The target is an Lcl C-terminal domain-containing protein from Moraxellaceae.

Target sequence: MKKLLLLSIAGLMSFSSFADEQVCHPTVQATTPDSRFEILGDGSEVKDTKTNLIWQRCSIGQTWDKTAKTCQGSPKTFASWKEALTETHKLGNGYRLPNVKELQSIVEYKCRPFINKKIFVGYDGDVTDWYFSSTPDVRDNNVFSVNFDKSTTRSVGKLDITNTARAVRSAK

Starting minibinder: MSFTFKRLFQLAQEDPDAAVEYIREHPAEAGEKFGEDNLDEFDDIELRDKVSEFMEYVWDEEPNL

Co-folded model of the target and the binder:
Amino acid sequence: MKKLLLLSIAGLMSFSSFADEQVCHPTVQATTPDSRFEILGDGSEVKDTKTNLIWQRCSIGQTWDKTAKTCQGSPKTFASWKEALTETHKLGNGYRLPNVKELQSIVEYKCRPFINKKIFVGYDGDVTDWYFSSTPDVRDNNVFSVNFDKSTTRSVGKLDITNTARAVRSAK
Amino acid sequence: MSFTFKRLFQLAQEDPDAAVEYIREHPAEAGEKFGEDNLDEFDDIELRDKVSEFMEYVWDEEPNL
């Protein structure tokens, strides 16, 4: 615990090989358990069976490695919201920048960071926790972004440089 | 019948959108417990963020972590 959780102390080095990804709250139930998702095709996409949305498992800027079942490279942090809109659309096949409600739908409250990293394997909080949505905040000419370290939604500038993106498409 | 944080916690784990609707069904009591004078004026985005702030608080304040 830690901090260790349990705890414990220097003797938990054997656990670091399994638990390095996330620290999980013992009593919060998973909001987005693994069973909610169907892995599709070569493993690069998942269908969320609750929302019927199909998500890229990698963040924009990364490349899916179907042999390793991982995302290679780092999430791209965009120069602007316009770039994020363009880059997600460029994927084709109906992919786009998610609206804020869609992005909020993949927040996971059980483990920190607050996203299911077994499903969204491309998440890299060392690069950024902030994900642009397509939803403008018309009150201040900003856009909404979701932070997966804090699970919170904030209004950010369209030229904010700390955001990446995860593309989504509707299932037919 | 009355608003409780225990029920909000249960709903947010199962379906955060149901947690938002629960807040909307009890705007005065939820406003009092969150310390928000105008919670009934919050839109869906603001209420959904309130649910997230609540769950982060629960996560941070668990006495056994």

Every structure and binding outcome here comes from computation rather than experiment.

## Design 1: Glu56

Problem: The starting binder is the first parent. In its fourth helix, Glu56 lies against the target's Arg112 and Phe114, forming a salt bridge with the arginine. What does mutating glutamate 56 to tryptophan do?

Solution: It is predicted to impair binding. Tryptophan touches both residues and the target's Lys150, but its neutral ring probably cannot replace the charge pairing. The binder's Asp60 also loses its bridge to Arg112.

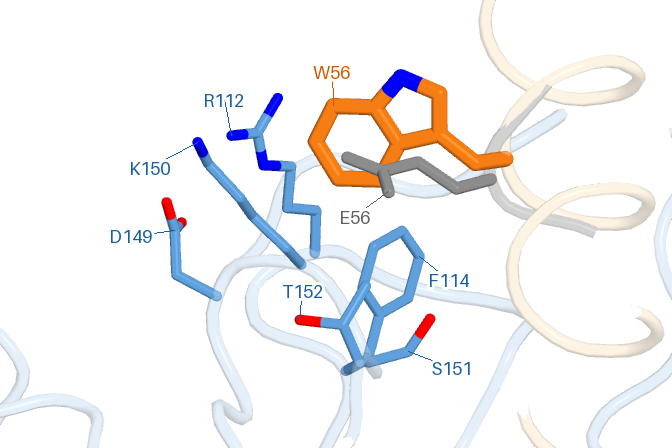
Glutamate 56 to tryptophan near the target's Arg112, Phe114 and Lys150, with the old side chain gray, the new one orange and target residues blue. Throughout, dashed lines are the polar contacts of just the one model drawn; the discussion ignores those that don't recur across predictions.

## Design 2: Gln13

Problem: Gln13, in the first helix, contacts the target's Val28 and Gln29 and hydrogen-bonds to the latter's backbone. How does glutamine 13 to tyrosine fare?

Solution: The design is predicted to bind far worse. No reliable pose emerges; a rigid ring may be unable to reproduce glutamine's fit against this loop.

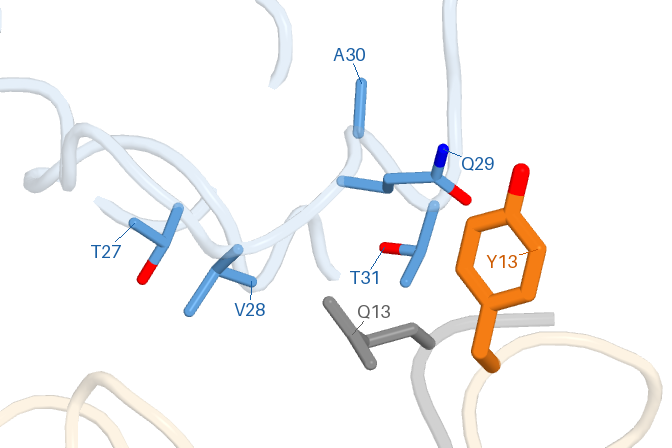
Glutamine 13 to tyrosine beside the target's Val28 and Gln29.

## Design 3: Pro16 and Ile45

Problem: Pro16, in the second helix, rests on the target's Tyr109, and Ile45, in the fourth, on its Val100 and Phe144. What follows from proline 16 to tyrosine with isoleucine 45 to tyrosine?

Solution: The modelled interface deteriorates sharply. The binder shifts, bringing Tyr16 to the target's Gln104 and Tyr45 to its Val138, Arg139 and Phe144, while Gln13 loses hold of the target's Gln29. Either ring, or both, may be too bulky.

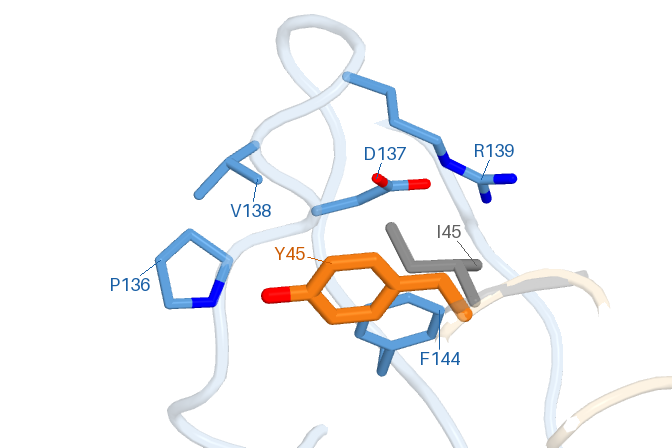
Isoleucine 45 to tyrosine near the target's Val138, Arg139 and Phe144, with the parent overlaid on the new pose.

## Design 4: Asp43

Problem: The binder's loop residue Asp43 grazes the target's Arg139. What is the effect of aspartate 43 to glutamate?

Solution: It is expected to hurt. Glutamate finds no stable partner, and the binder's Asp44 loses its salt bridge to the target's Lys101. The longer side chain may disturb the local geometry.

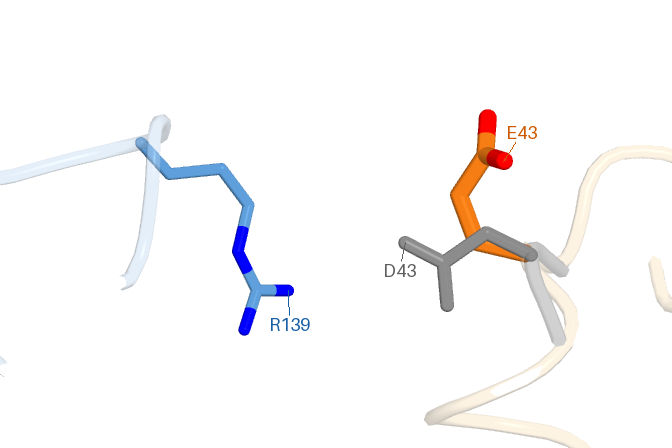
Aspartate 43 to glutamate near the target's Arg139.

## Design 5: Ser52

Problem: Ser52, in the fourth helix, nestles against the target's Tyr109 and Ser151, hydrogen-bonding to both. How does serine 52 to leucine fare?

Solution: It is predicted to be severely damaging. The binder has no dependable pose, plausibly because leucine removes the hydroxyl and crowds a tight polar site.

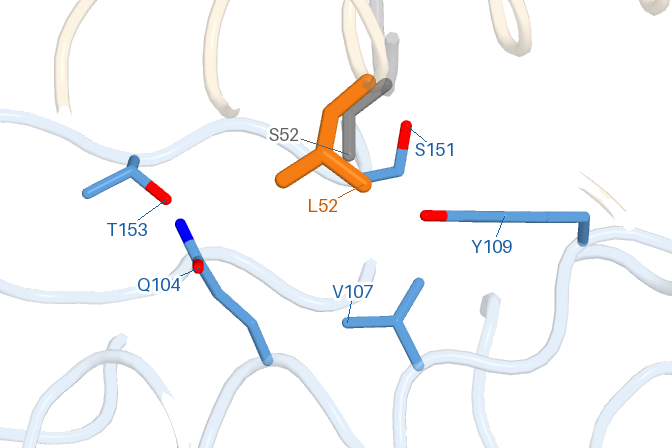
Serine 52 to leucine beside the target's Tyr109 and Ser151.

## Design 6: Glu53 and Leu65

Problem: Glu53, in the fourth helix, brushes the target's Thr152 and Arg154; the terminal Leu65 has no lasting partner. What comes of glutamate 53 to phenylalanine with leucine 65 to phenylalanine?

Solution: The design is predicted to bind worse. Phe53 makes no stable contact, and Phe65 only skims the target's Thr27. These small contact changes do not explain the decline.

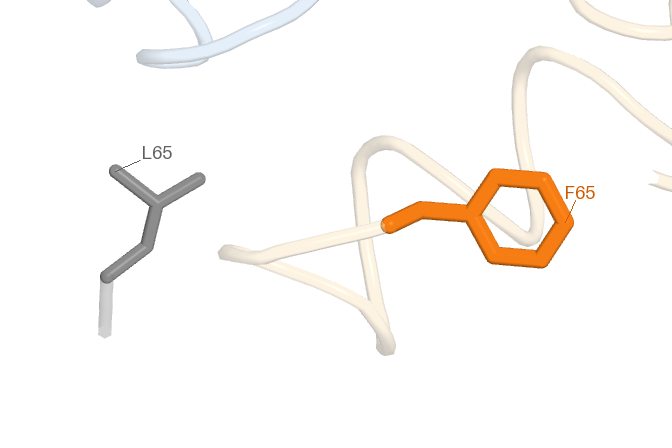
Leucine 65 to phenylalanine, with the parent overlaid on the new pose and no target residue near enough to draw.

## Design 7: Gln13 and Met55

Problem: Gln13 holds the target's Val28 and Gln29, while Met55, in the fourth helix, leans on its Tyr109. What happens with glutamine 13 to lysine and methionine 55 to isoleucine?

Solution: Together they are predicted to impair binding greatly. No trustworthy pose results. Losing the amide and altering the packing could both contribute.

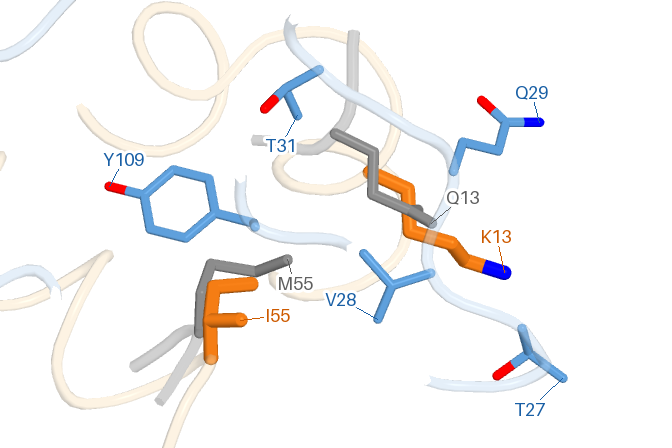
Glutamine 13 to lysine and methionine 55 to isoleucine near the target's Val28, Gln29 and Tyr109.

## Design 8: Asp49 and Met55

Problem: Asp49, in the fourth helix, touches the target's Thr153, hydrogen-bonds to its backbone and pairs with the target's Arg154. Met55 contacts the target's Tyr109. How do aspartate 49 to asparagine and methionine 55 to isoleucine fare together?

Solution: The modelled interface deteriorates. Asn49 keeps only the hydrogen bond, Ile55 still meets Tyr109, and the binder's Glu56 loses its bridge to the target's Arg112. This design alone cannot assign the blame.

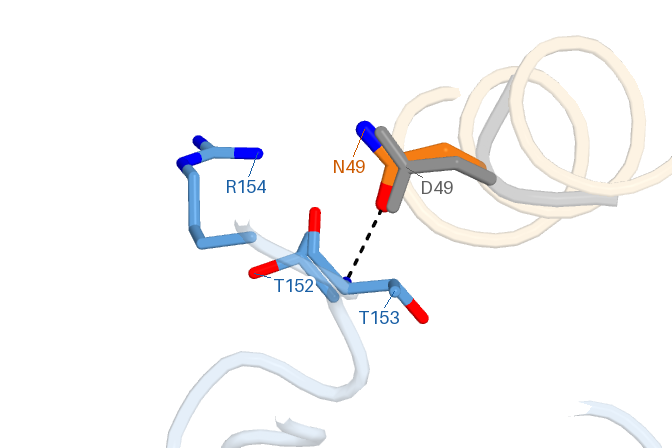
Aspartate 49 to asparagine beside the target's Thr152, Thr153 and Arg154.

## Design 9: Met55

Problem: With Met55 resting on the target's Tyr109, what does methionine 55 to valine do?

Solution: It is expected to hurt. Valine still reaches Tyr109, but the binder's Glu56 leaves the target's Phe114, and its Trp59 switches backbone hydrogen bonds from the target's Lys110 to Tyr109. Branching close to the backbone may suit this helix less well than methionine's flexible chain.

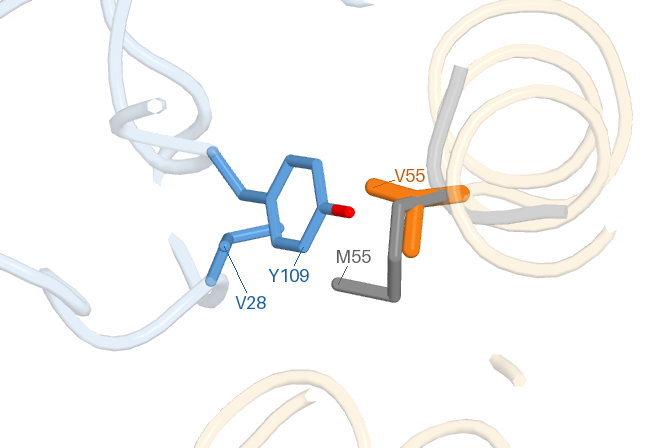
Methionine 55 to valine near the target's Val28 and Tyr109.

## Design 10: Asp49

Problem: Asp49 engages the target's Thr153 and Arg154. What does aspartate 49 to asparagine do alone?

Solution: It is predicted to improve binding, and this design becomes the parent. Asn49 gives up the salt bridge but keeps the backbone hydrogen bond and lies against the target's Thr152 and Thr153. The binder's Ile45 also reaches Thr153, and its Glu56 pairs with the target's Lys150. A neutral amide is probably easier to bury here than a charge. The result points to Ile55 as the liability in design 8.

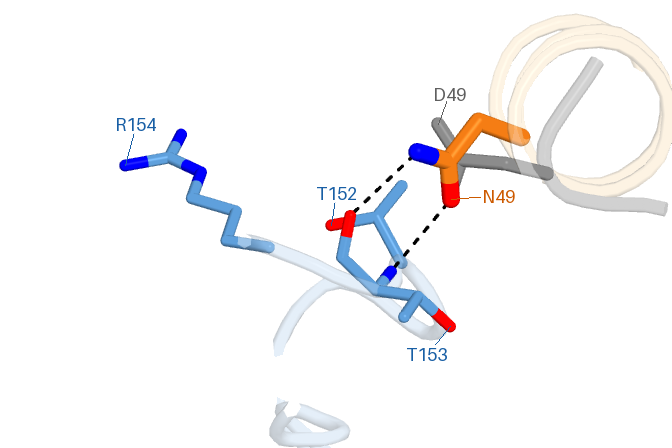
Aspartate 49 to asparagine with the target's Thr152, Thr153 and Arg154.

## Design 11: Gln13 and Glu56

Problem: Gln13 grips the target's Val28 and Gln29, and Glu56 now bridges to its Arg112 and Lys150. What follows from glutamine 13 to methionine with glutamate 56 to alanine?

Solution: The design is predicted to bind much worse. Met13 retains the packing without the hydrogen bond, and Ala56 touches only the target's Phe114. The lost polar interactions are a likely cause, though the mutations cannot be separated.

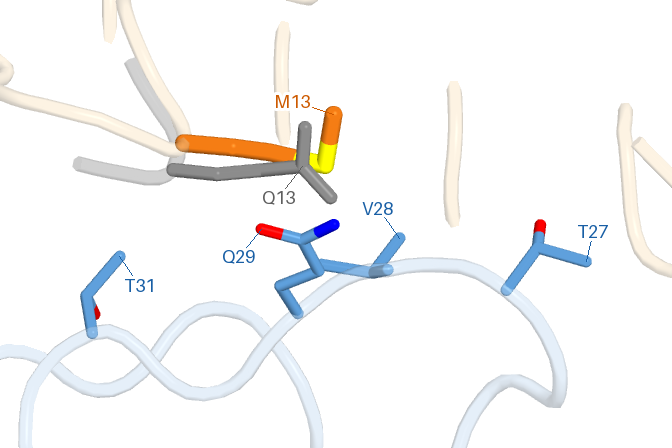
Glutamine 13 to methionine beside the target's Val28 and Gln29.

## Design 12: Asp43

Problem: Asp43 sits just within reach of the target's Arg139. How does aspartate 43 to asparagine fare?

Solution: It is predicted to be damaging. Asn43 has no steady partner, and the binder's Pro16 and Ile45 lose the target's Thr31 and Thr153, respectively. Since glutamate also fares worse, both length and charge seem to matter.

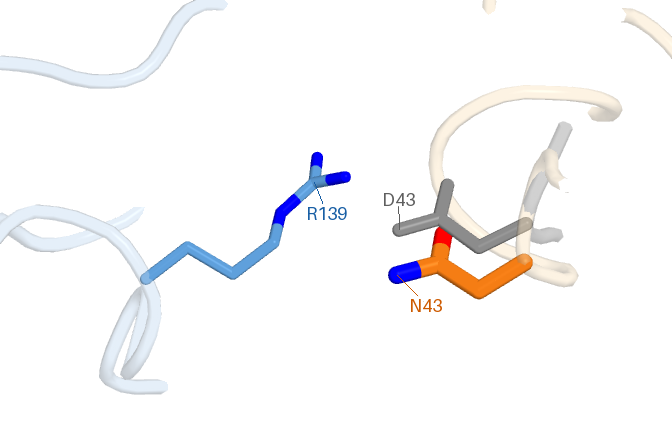
Aspartate 43 to asparagine near the target's Arg139.

## Design 13: Arg48

Problem: Arg48, in the fourth helix, hydrogen-bonds to the target's Tyr109 and the backbone of its Gln104. What does arginine 48 to glutamine do?

Solution: The modelled interface deteriorates greatly. Gln48 touches Gln104 and still bonds to Tyr109, but the backbone bond disappears, as does the binder's Pro16 packing. Arginine's reach and hydrogen-bond donors probably tie this region together.

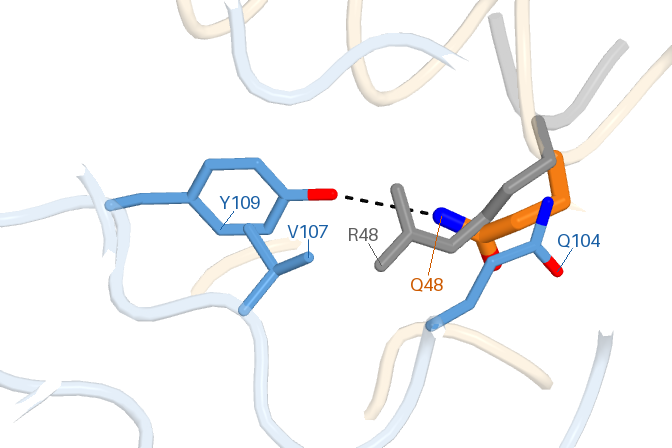
Arginine 48 to glutamine beside the target's Gln104 and Tyr109.

## Design 14: Pro63

Problem: Pro63, in the binder's tail, lightly brushes the target's His25 and Thr27. What is the effect of proline 63 to alanine?

Solution: It is predicted to be tolerated, with essentially no change, and the parent stays. Alanine makes no lasting contact, suggesting that proline contributes little.

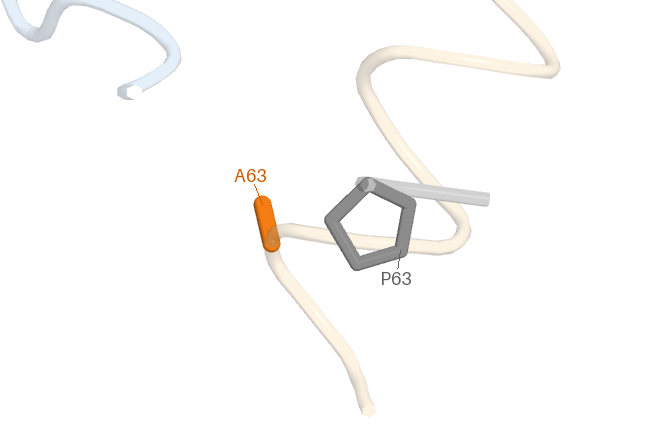
Proline 63 to alanine, with the parent overlaid on the new pose and no target residue near enough to draw.

## Design 15: Gln13

Problem: Gln13 meets the target's Val28 and bonds to the backbone of its Gln29. What does glutamine 13 to isoleucine do?

Solution: It is predicted to impair binding. Isoleucine keeps only the packing on Gln29. Like the other replacements here, it lacks glutamine's amide, which seems well matched to the loop backbone.

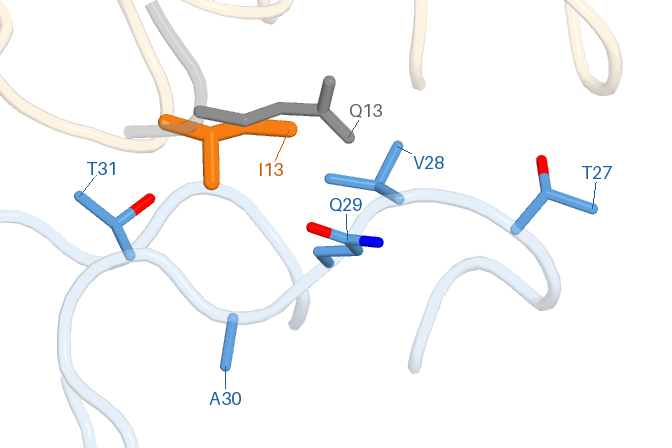
Glutamine 13 to isoleucine beside the target's Val28 and Gln29.

## Design 16: Glu46 and Arg48

Problem: In the fourth helix, Glu46 pairs with the target's Arg139, and Arg48 bonds to its Gln104 and Tyr109. What comes of glutamate 46 to aspartate with arginine 48 to glutamate?

Solution: The pair is expected to hurt badly. Asp46 loses the bridge, perhaps being too short. Glu48 pairs with the target's Lys101 and hydrogen-bonds to Gln104, but these gains apparently cannot offset the lost links.

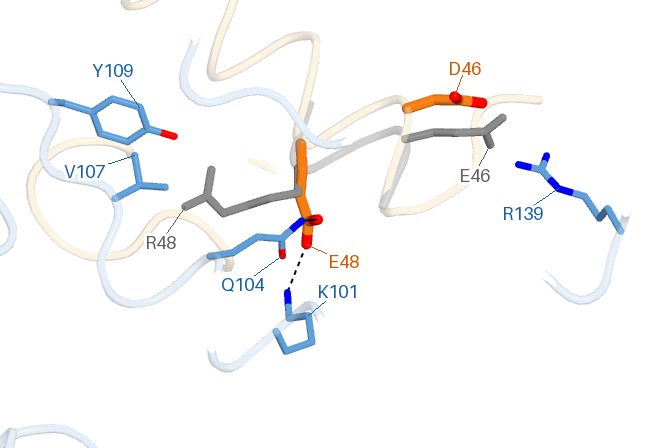
Glutamate 46 to aspartate and arginine 48 to glutamate near the target's Lys101, Gln104, Tyr109 and Arg139.

## Design 17: Glu62 and Pro63

Problem: In the tail, Glu62 grazes the target's His25, and Pro63 its His25 and Thr27. How do glutamate 62 to arginine and proline 63 to glutamate fare?

Solution: The modelled interface improves, and both mutations enter the parent. Arg62 lies against the target's Val23 and His25, while Glu63 has no stable partner. The binder's Trp59 moves its backbone hydrogen bond from the target's Lys110 to Val23. Arginine's long chain may add useful packing, but neither mutation is tested alone.

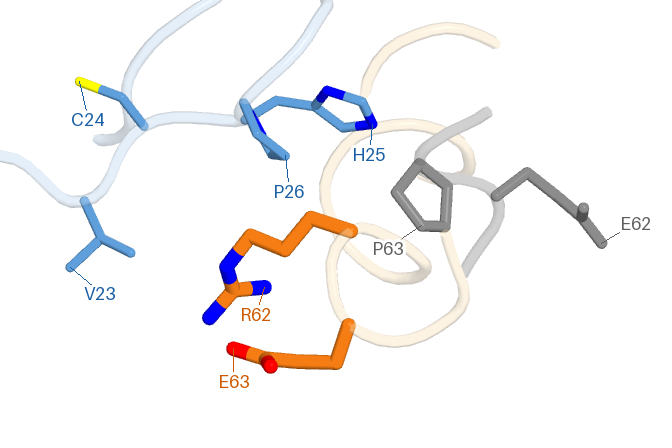
Glutamate 62 to arginine and proline 63 to glutamate near the target's Val23 and His25, with the parent overlaid on the new pose.

## Design 18: Met55 and Leu65

Problem: Met55 contacts the target's Tyr109, and Leu65 now rests on its His25. What happens with methionine 55 to isoleucine and leucine 65 to glutamine?

Solution: The design is predicted to bind far worse. Ile55 stays on Tyr109, but Gln65 leaves His25, and the binder's Ser52 loses packing on the target's Tyr109 and Thr152. Branching at 55 and a more polar tail may both cost something.

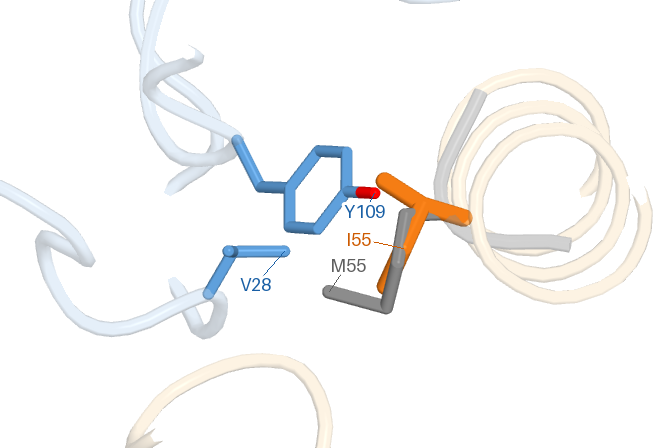
Methionine 55 to isoleucine near the target's Val28 and Tyr109.

## Design 19: Arg48 and Ser52

Problem: Arg48 and Ser52 both hydrogen-bond to the target's Tyr109, and to its backbone at Gln104 and Ser151, respectively. What follows from arginine 48 to phenylalanine with serine 52 to alanine?

Solution: The combination is predicted to be damaging. Phe48 touches Gln104, and Ala52 the target's Ser151 and Thr152, but their hydrogen bonds vanish. Packing alone probably cannot satisfy this polar site.

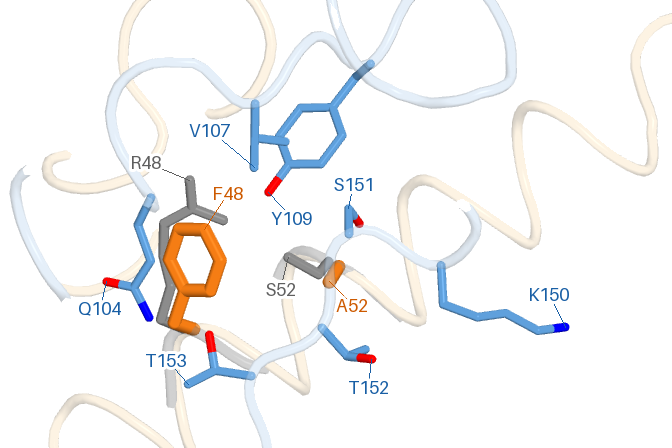
Arginine 48 to phenylalanine and serine 52 to alanine near the target's Gln104, Tyr109 and Ser151.

## What the target favors

Design 17 is the best overall, carrying aspartate 49 to asparagine, glutamate 62 to arginine and proline 63 to glutamate. It is predicted to bind far better than the starting binder, with a confidently modelled interface.

Final sequence: MSFTFKRLFQLAQEDPDAAVEYIREHPAEAGEKFGEDNLDEFDDIELRNKVSEFMEYVWDERENL

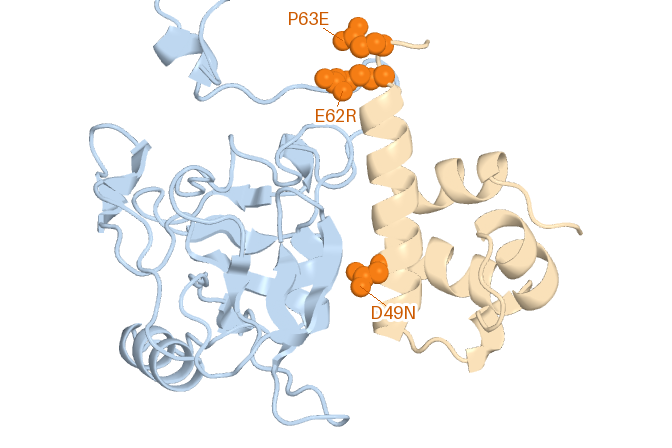
The final complex, with the target pale blue, the binder pale orange and side chains that differ from the start as orange spheres.

The predictions favor a fourth helix that surrounds the target's Tyr109 with a long hydrogen-bond donor at binder position 48, a small hydroxyl at 52 and flexible methionine at 55. Beside these, a neutral amide at 49 suits the target's Thr153, and glutamine at 13 suits its Gln29 backbone.

Acidic binder residues complement the target's basic ones: Asp43 and Glu46 pair with Arg139, Glu56 with Arg112 and Lys150, and Asp60 with Arg112. The binder's Trp59, never mutated, joins Arg62 and Leu65 in covering the target's patch around His25, while position 63 appears permissive.

The predictions disfavor bulk at binder position 52, tyrosines at 16 and 45 together, isoleucine or valine at 55, lengthening or neutralizing Asp43, and trading the polar interactions at 13, 48, 52 or 56 for hydrophobic contact.